# Fitting a nanobody to a Sphingobacterium transcriptional repressor

The chemical problem at this site on a Sphingobacterium transcriptional repressor is its mixed surface. Aromatic side chains lie on helices among acidic and basic ones, with more charges on the nearby loops. A binder has to cover the greasy parts without burying a charge that has no partner.

Target sequence: MNMEILIASLTSHGHRVTTQRVHIMKHLWQKNIISNIDDLYVELRTKQLVSWATVYSTIKLLCQLGWLQLHGSEAGDKYYSWIKK

Starting nanobody (VHH): DVQLVESGGGLVNPGGSLRLSCAASGRTFSRYPFGWFRQAPGKEREFVVAITPAGLTQDAVSLEGRFTISRDNAKNTVYLQINSLRPEDTAVYYCASDGDDGGPGDDIGDLFGYWGQGTLVTVSS

Folding the sequences together gives this model.
């Protein structure tokens, strides 16, 4: 159910919901804190062919749409948390 | 502020090789993706190659692996090795770094929000 609301949020803002993007979002959904995007990419690619650029862009998209919140600064540690689930 | 300064451009013969450098400052270099783009006269800027903090790379399929990116975290420097140069590689080459909460697009170019001023590579015919 919550994934359907997330997918609807993307489509209502004009974004494509590809099979790759759905898999990335499902993986992110299982985590409370998102702190190392390269580690996430490595985990994801063991399950399905994904590009690291799409992993990065999906996280940025979720921030723009108000699902994820970025914490930290450019000089400090960065991590993301869910605003709504 | 993030600053990116490219160097190493110049005139080269077809079939030759060239290494470009990009000095980065104003952010913790080791934590960010970097990439190289190029813009030929009269064309849109196009993606060449990128590298993640862990050293994972992705290049443009059309460039047939002739372009290799590397990074030296100790020197805060990104490199572009260009091999088998062709006249159509003539362009201004730009170094770029990950934008913070930048654009949401699917294109790799949308990830990058900080840009250098570029360095000109000319391949003679």
């Amino acid at each position: 159910m919550n994934m359907e609301i997330l997918i609807a949020s993307l489509t209502s803002h004009g974004h494509r919901v590809t099979t790759q993007r759905v898999h990335i979002m499902k993986h992110l959904w299982q985590k409370n804190i998102i702190s190392n995007i390269d580690d996430l990419y490595v985990e994801l690619r063991t399950k399905q062919l994904v590009s690291w650029a799409t992993v990065y862009s999906t996280i940025k998209l979720l921030c723009q749409l108000g699902w994820l919140q970025l914490h930290g600064s450019e000089a400090g540690d960065k991590y993301y948390s869910w605003i709504k689930k | 502020d993030v600053q990116l300064v490219e160097s190493g451009g110049g005139l080269v013969n077809p079939g030759g090789s060239l290494r470009l450098s990009c000095a980065a400052s104003g952010r913790t270099f080791s934590r960010y993706p970097f990439g190289w783009f190029r813009q030929a006269p009269g064309k849109e800027r196009e993606f060449v190659v990128a590298i993640t903090p862990a050293g994972l790379t992705q290049d443009a399929v059309s460039l047939e692996g002739r372009f290799t990116i590397s990074r030296d975290n100790a020197k805060n420097t990104v490199y572009l090795q260009i091999n088998s140069l062709r006249p159509e590689d003539t362009a201004v080459y730009y170094c770029a770094s990950d934008g913070d909460d930048g654009g949401p697009g699917d294109d790799i170019g949308d990830l990058f929000g900080y840009w250098g001023q570029g360095t000109l590579v000319t391949v003679s015919s």

Numbering is sequential along each chain and follows no antibody scheme. All structures and outcomes here come from computation, not experiment. Each mutant is built on the best design so far, the incumbent, and compared with it. Substitutions are always in the nanobody.

## 1. Thr28Asn

Thr28 in CDR1 grazes the target's Glu74 and Ala75. The ranking is essentially unchanged, and the starting design stays. Asn28 only brushes Glu74, so this looks like an even trade of small polar groups at the rim.

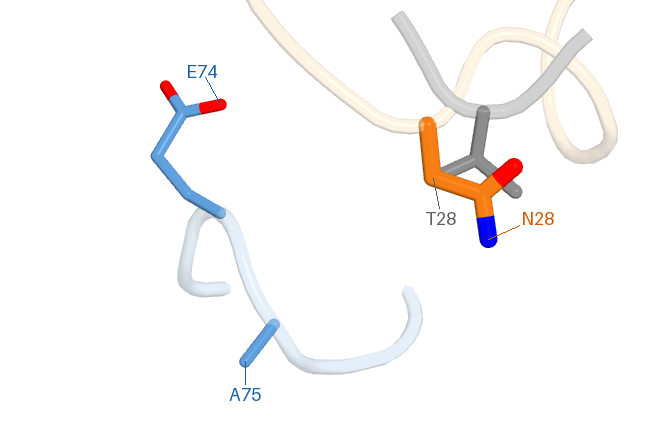
Thr28Asn near target Glu74 and Ala75, with the old side chain gray, the new one orange and target residues blue. Each close-up shows one of several predicted models, with close polar atoms joined by dashes; the text follows the consensus of the predictions, so the two can differ.

## 2. Pro53Ile/Thr57Met

In CDR2, Pro53 lies lightly against target Asp38 and Tyr56, and Thr57 against target Trp52. The mutant ranks worse and is dropped. It has no reliable pose. Losing proline's constraint or adding bulk could disturb the loop, but the two effects cannot be separated.

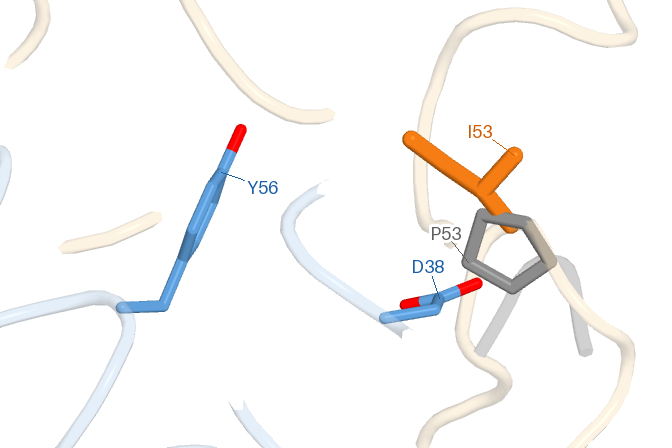
Pro53Ile with target Asp38 and Tyr56.

## 3. Leu56Phe

Leu56 in CDR2 rests against the target's Tyr41. The modelled interface improves, making this the incumbent. Phe56 keeps that contact and also reaches target Asp38 and Val42, probably because a broad, flat ring covers more of the helix than leucine can.

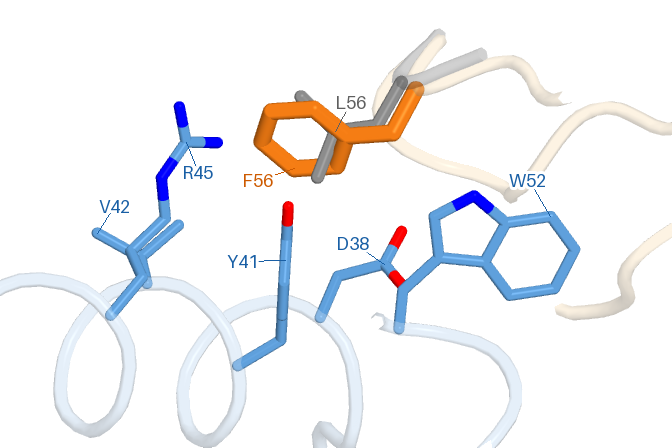
Leu56Phe with target Asp38, Tyr41, Val42, Arg45 and Trp52.

## 4. Phe56Tyr/Gly103Phe

Phe56 covers target Asp38, Tyr41 and Val42, while Gly103 in CDR3 skims target Gln64. The pair is computed to be unfavorable and is not kept. Tyr56 meets the same partners, and Phe103 only grazes target Leu61 and Gln64. The hydroxyl may be costly to desolvate, or the CDR3 ring poorly buried; the contacts do not settle it.

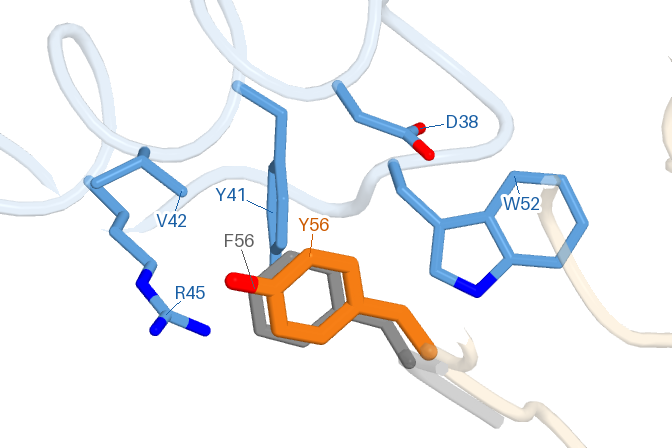
Phe56Tyr with target Asp38, Tyr41, Val42, Arg45 and Trp52.

## 5. Gly102Phe/Tyr114His

In CDR3, Gly102 makes glancing contact with target Lys60, and Tyr114 hydrogen-bonds to target Glu74. The result is a large predicted loss, so the incumbent stands. No dependable complex emerges. Phenylalanine might crowd the loop, or the shorter histidine might miss Glu74.

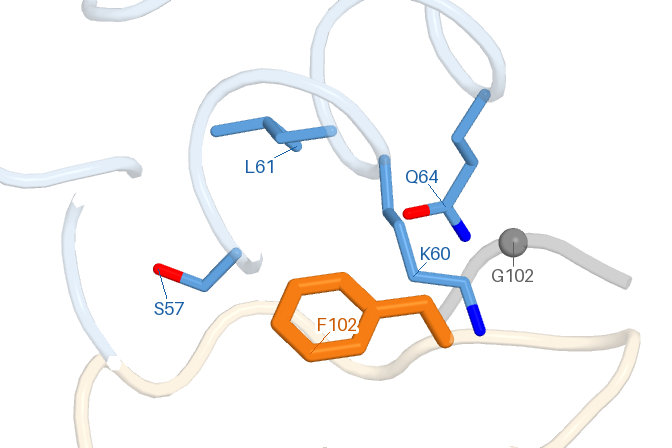
Gly102Phe with target Ser57, Lys60, Leu61 and Gln64.

## 6. Ala50Phe/Phe56Arg

Ala50 in CDR2 sits against the target's Trp52, and Phe56 against its Asp38, Tyr41 and Val42. This mutant ranks far lower and is discarded. Its placement is uncertain. A ring may not fit where a methyl group meets tryptophan, although the new charge at 56 could also be responsible.

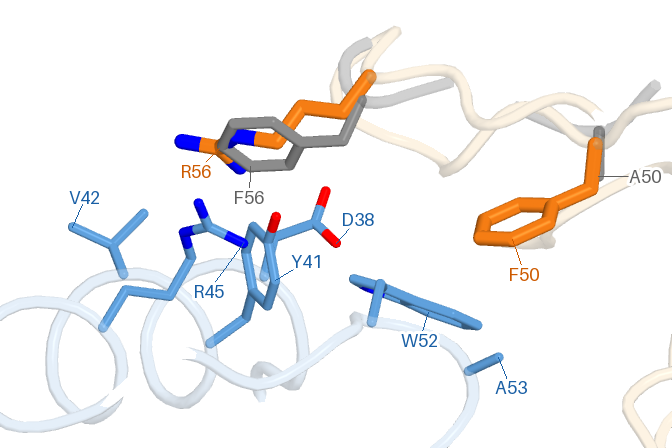
Ala50Phe/Phe56Arg with target Asp38, Tyr41, Val42, Arg45, Trp52 and Ala53.

## 7. Phe56Val/Asp100Glu

This pair alters the ring over target Tyr41 and CDR3's Asp100, which forms a salt bridge with target Lys78 close to the like-charged Glu74. The modelled interface deteriorates sharply, and neither change is kept. With no trustworthy pose, the reasons are guesses: valine may be too short to cover the patch, and glutamate may misplace the charge.

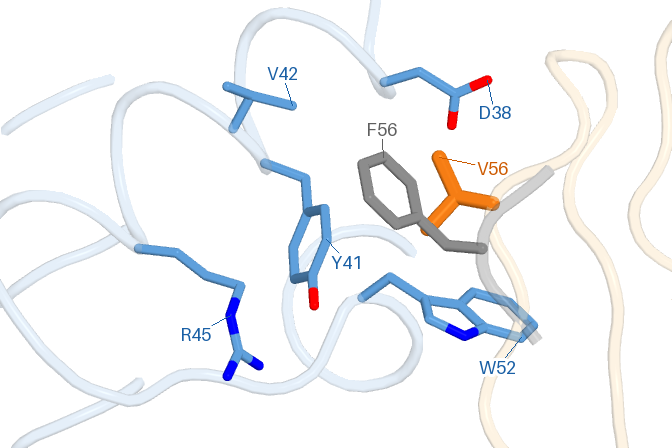
Phe56Val with target Asp38, Tyr41, Val42, Arg45 and Trp52.

## 8. Phe56Arg

Arginine now replaces the ring over target Asp38, Tyr41 and Val42 with no accompanying change. It ranks far worse, and Phe56 stays. Again the model finds no convincing pose. Despite the nearby acid, this patch seems to prefer a nonpolar ring, and target Arg45 may repel another cation. This substitution could explain mutant 6 by itself, leaving Ala50Phe unjudged.

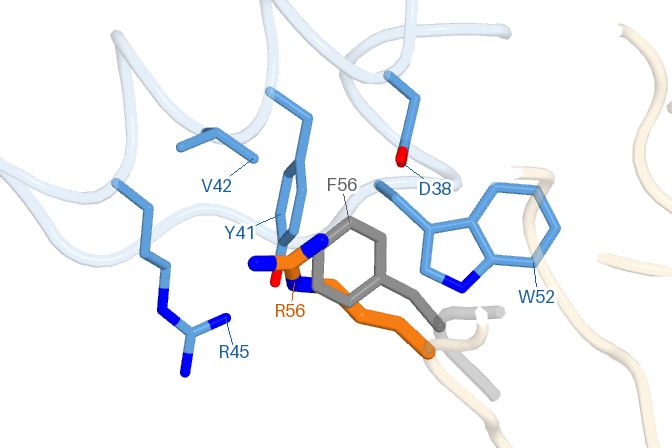
Phe56Arg with target Asp38, Tyr41, Val42, Arg45 and Trp52.

## 9. Asp100Tyr

Asp100 pairs with the target's Lys78 while lying near its Glu74. The substitution gives a predicted loss and is set aside. Tyr100 leans on target Leu70, and binder Asp98 takes up a salt bridge to Lys78. Those contacts apparently do not repay the loss of the original ion pair.

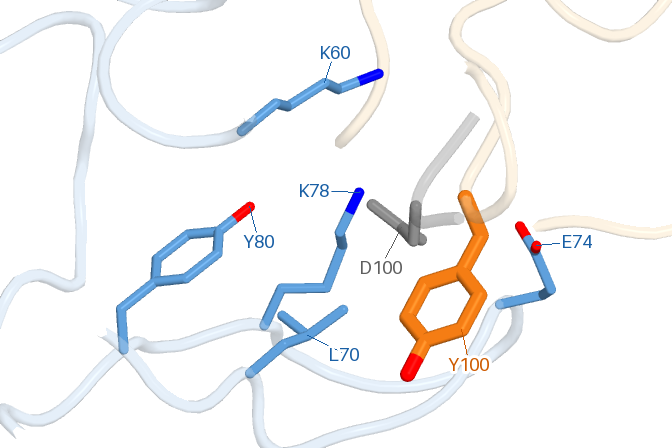
Asp100Tyr with target Lys60, Leu70, Glu74, Lys78 and Tyr80.

## 10. Thr28His/Gly102Pro

In the incumbent's model, Thr28 hydrogen-bonds to the backbone of target Ala75, and Gly102 just reaches target Lys60. The mutant ranks higher and takes over. His28 lies against target Glu74 and bonds to its backbone, while Pro102 contacts target Cys63 and Gln64.

Elsewhere, binder Arg31 bonds to the backbone of target Ser73, and the backbone of binder Gly105 to target Arg21. Binder Arg27 loses its salt bridge to Glu74, but like-charge encounters ease between Arg27 and target Lys78 and between binder Asp100 and Glu74. Proline may steady CDR3, though neither substitution can claim the gain alone.

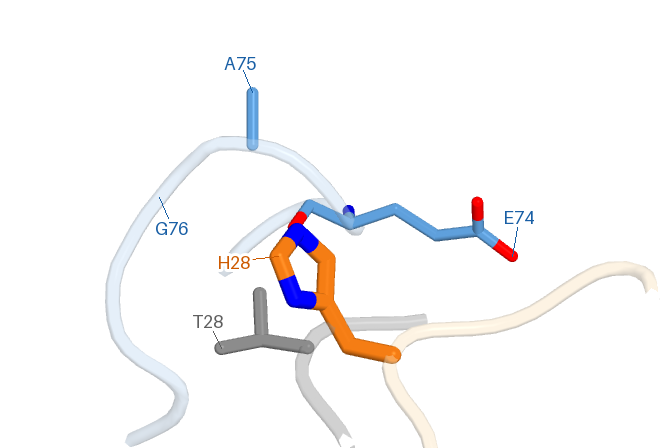
Thr28His with target Glu74, Ala75 and Gly76.

## 11. Gln58Glu/Gly103Ser

Gln58 in CDR2 lies against target Trp52, and Gly103 brushes target Lys60, Leu61 and Gln64. The combination ranks lower and is not adopted. Glu58 still meets Trp52, and Ser103 makes only faint contacts. Binder Thr57 loses its backbone bond to Trp52, and CDR1 loses contacts with target Ser73 and Glu74. A charge beside the indole ring is one possible cost.

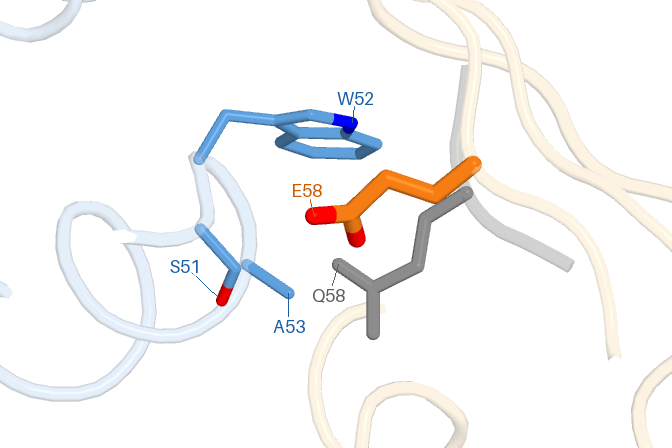
Gln58Glu with target Ser51, Trp52 and Ala53.

## 12. Gly103Ser/Pro104Ser

Gly103 skims target Lys60, Leu61 and Gln64, and the backbone of Pro104 hydrogen-bonds to target His15. The modelled interface deteriorates, so the incumbent remains. Ser103 meets Lys60 and bonds backbone to backbone with Leu61, while Ser104's backbone bonds to Gln64 instead of His15. The bond from binder Gly105 to target Arg21 disappears, and binder Asp100 again approaches target Glu74. Removing proline may let CDR3 settle less favorably.

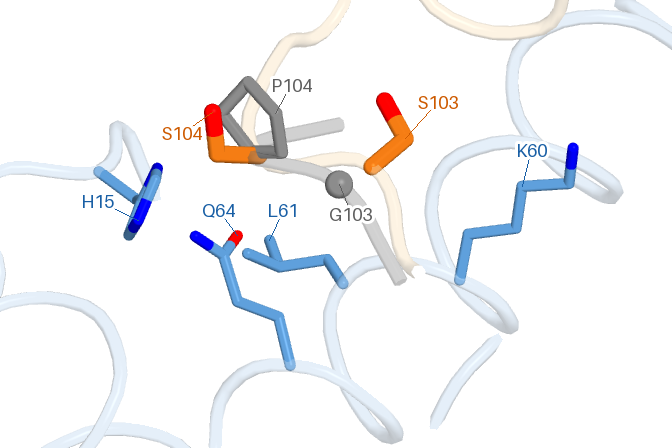
Gly103Ser/Pro104Ser with target His15, Lys60, Leu61 and Gln64.

## 13. Tyr32Trp/Pro33Val

In CDR1, Tyr32 now only grazes target Lys78, and Pro33 rests on target Tyr56. The pair is computed to be favorable and becomes the incumbent. Trp32 has no persistent target contact, but Val33 touches both Trp52 and Tyr56 of the target. Binder Thr52 also reaches that tyrosine, and binder Arg31 lies along Lys78, although some contacts gained in mutant 10 fade. Better coverage of the aromatic pair is a plausible reason, but Trp32 could contribute by shaping the loop.

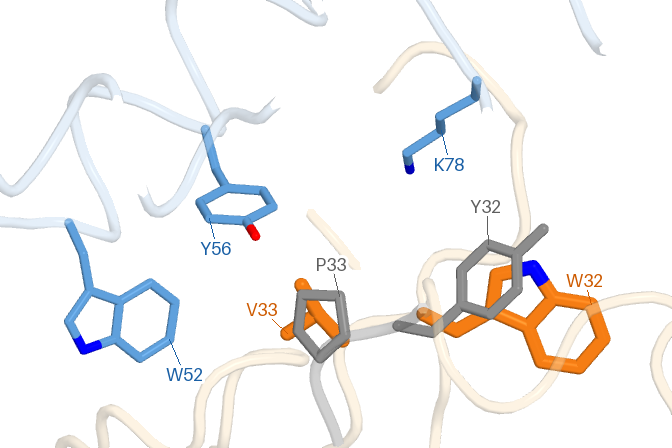
Tyr32Trp/Pro33Val with target Trp52, Tyr56 and Lys78.

## 14. Arg31Lys/Thr52Val

Arg31 in CDR1 bonds to the backbone of target Gly76 and Asp77 and touches Lys78. Thr52 in CDR2 bonds to target Asp38 and contacts target Trp52 and Tyr56. A large predicted loss follows, and both original residues stay. No credible pose is found. The substitutions look conservative, yet valine lacks threonine's hydroxyl and lysine lacks arginine's spread of hydrogen-bond donors, so either could matter.

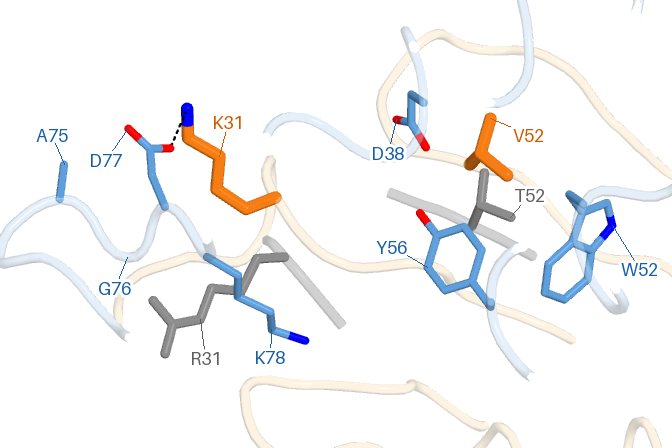
Arg31Lys/Thr52Val with target Asp38, Trp52, Tyr56 and the Ala75 to Lys78 loop.

## 15. Gln58Glu

Gln58, against the target's Trp52, is changed on its own. The mutant ranks worse and is dropped. Glu58 retains the contact and binder Leu111 gains target Ala53, but binder Arg31 slips off target Lys78 and binder Pro102 off target Gln64. Since the shape hardly changes, the likely cost is desolvating a carboxylate beside tryptophan, which would also fit mutant 11.

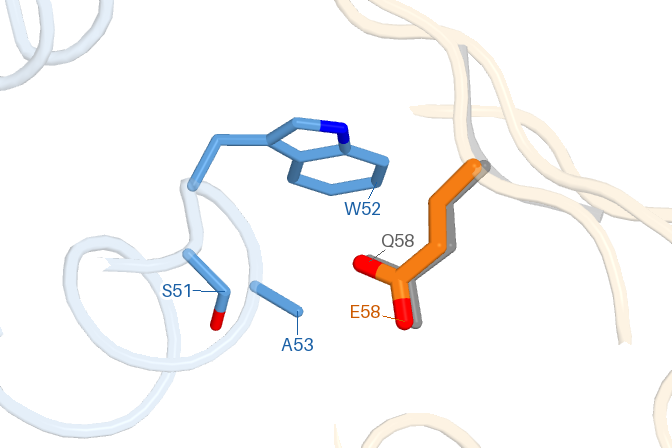
Gln58Glu with target Ser51, Trp52 and Ala53.

## 16. Ala54Glu/Leu111Trp

Ala54 in CDR2 touches target Asp38 and bonds to it through its backbone, while Leu111 in CDR3 nestles against target Tyr56, Ser57 and Lys60. The pair is computed to be strongly unfavorable, leaving the incumbent in place. The complex cannot be modelled reliably. Repulsion from Asp38 and crowding by tryptophan are both plausible.

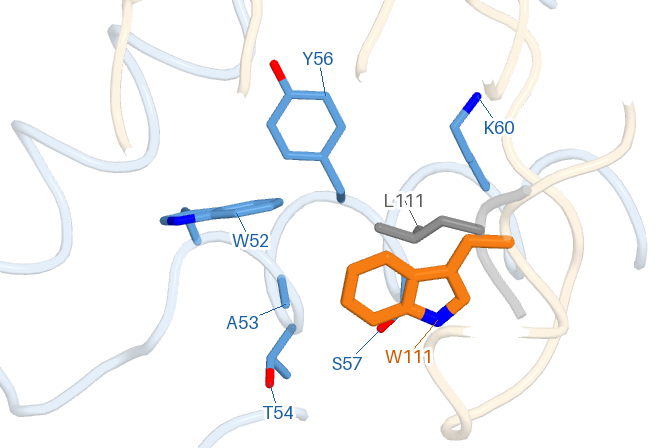
Leu111Trp, laid onto the earlier design's pose, with target Trp52, Ala53, Thr54, Tyr56, Ser57 and Lys60.

## 17. Gly103Ser

Gly103 still makes only light contact with target Lys60, Leu61 and Gln64. This substitution brings a predicted gain and is carried forward. Ser103 fits against Lys60 and forms a backbone-to-backbone hydrogen bond with it, probably securing the loop. The losses in mutants 11 and 12 may therefore come from the accompanying substitutions, though the CDR1 background has also changed since then.

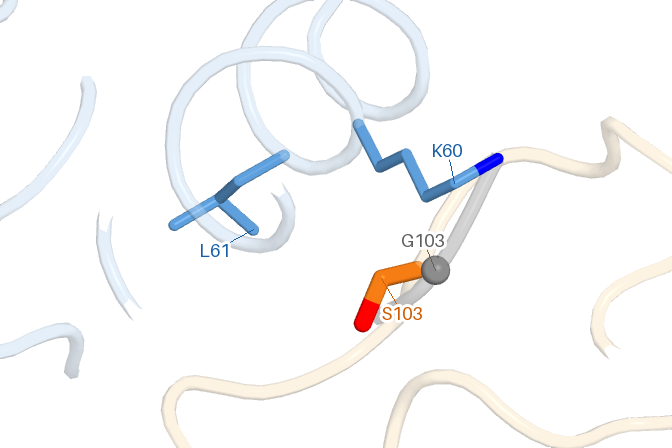
Gly103Ser with target Lys60 and Leu61.

## The resulting design

Mutant 17 is the best overall, carrying Thr28His/Tyr32Trp/Pro33Val/Leu56Phe/Gly102Pro/Gly103Ser. It ranks far better than the start, and its interface is predicted with confidence.

Final sequence: DVQLVESGGGLVNPGGSLRLSCAASGRHFSRWVFGWFRQAPGKEREFVVAITPAGFTQDAVSLEGRFTISRDNAKNTVYLQINSLRPEDTAVYYCASDGDDPSPGDDIGDLFGYWGQGTLVTVSS

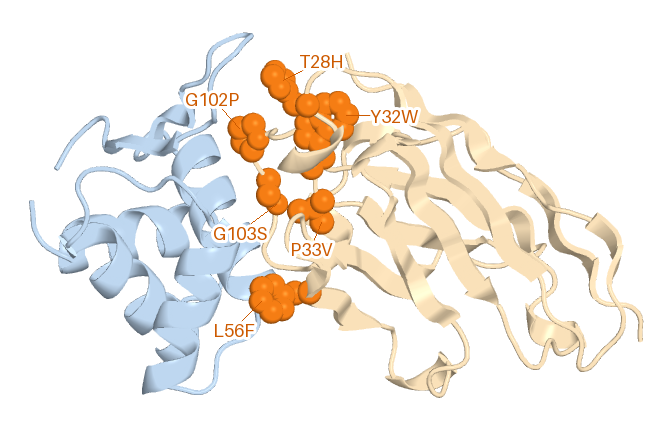
The final complex, with the target pale blue, the nanobody pale orange and side chains that differ from the start as orange spheres.

## What this target wants

The predictions favor compact, uncharged side chains around the target's Trp52 and Tyr56, supplied by binder Val33, Ala50, Thr52, Gln58, Ile108 and Leu111. They favor phenylalanine at binder position 56, over target Tyr41 and Val42. Target Asp38 takes hydrogen bonds from binder Thr52 and the backbone of Ala54.

The target's basic residues are met by CDR3 aspartates: Asp98 pairs with Lys60, Asp100 with Lys78, Asp106 with Arg16 and Arg21, and Asp107 with Arg16. Of these, only Asp100 is probed by substitution. Binder Pro102 and Ser103 follow the target helix from Lys60 to Gln64, and binder Arg31 holds the target loop at Gly76.

The clearest things to avoid in the binder, according to the models, are arginine at 56, glutamate at 58 and tyrosine at 100. Added bulk at 50 or 111, an acid at 54, and replacing Arg31, Thr52, Pro53 or Pro104 also deserve caution, although that evidence comes only from paired substitutions.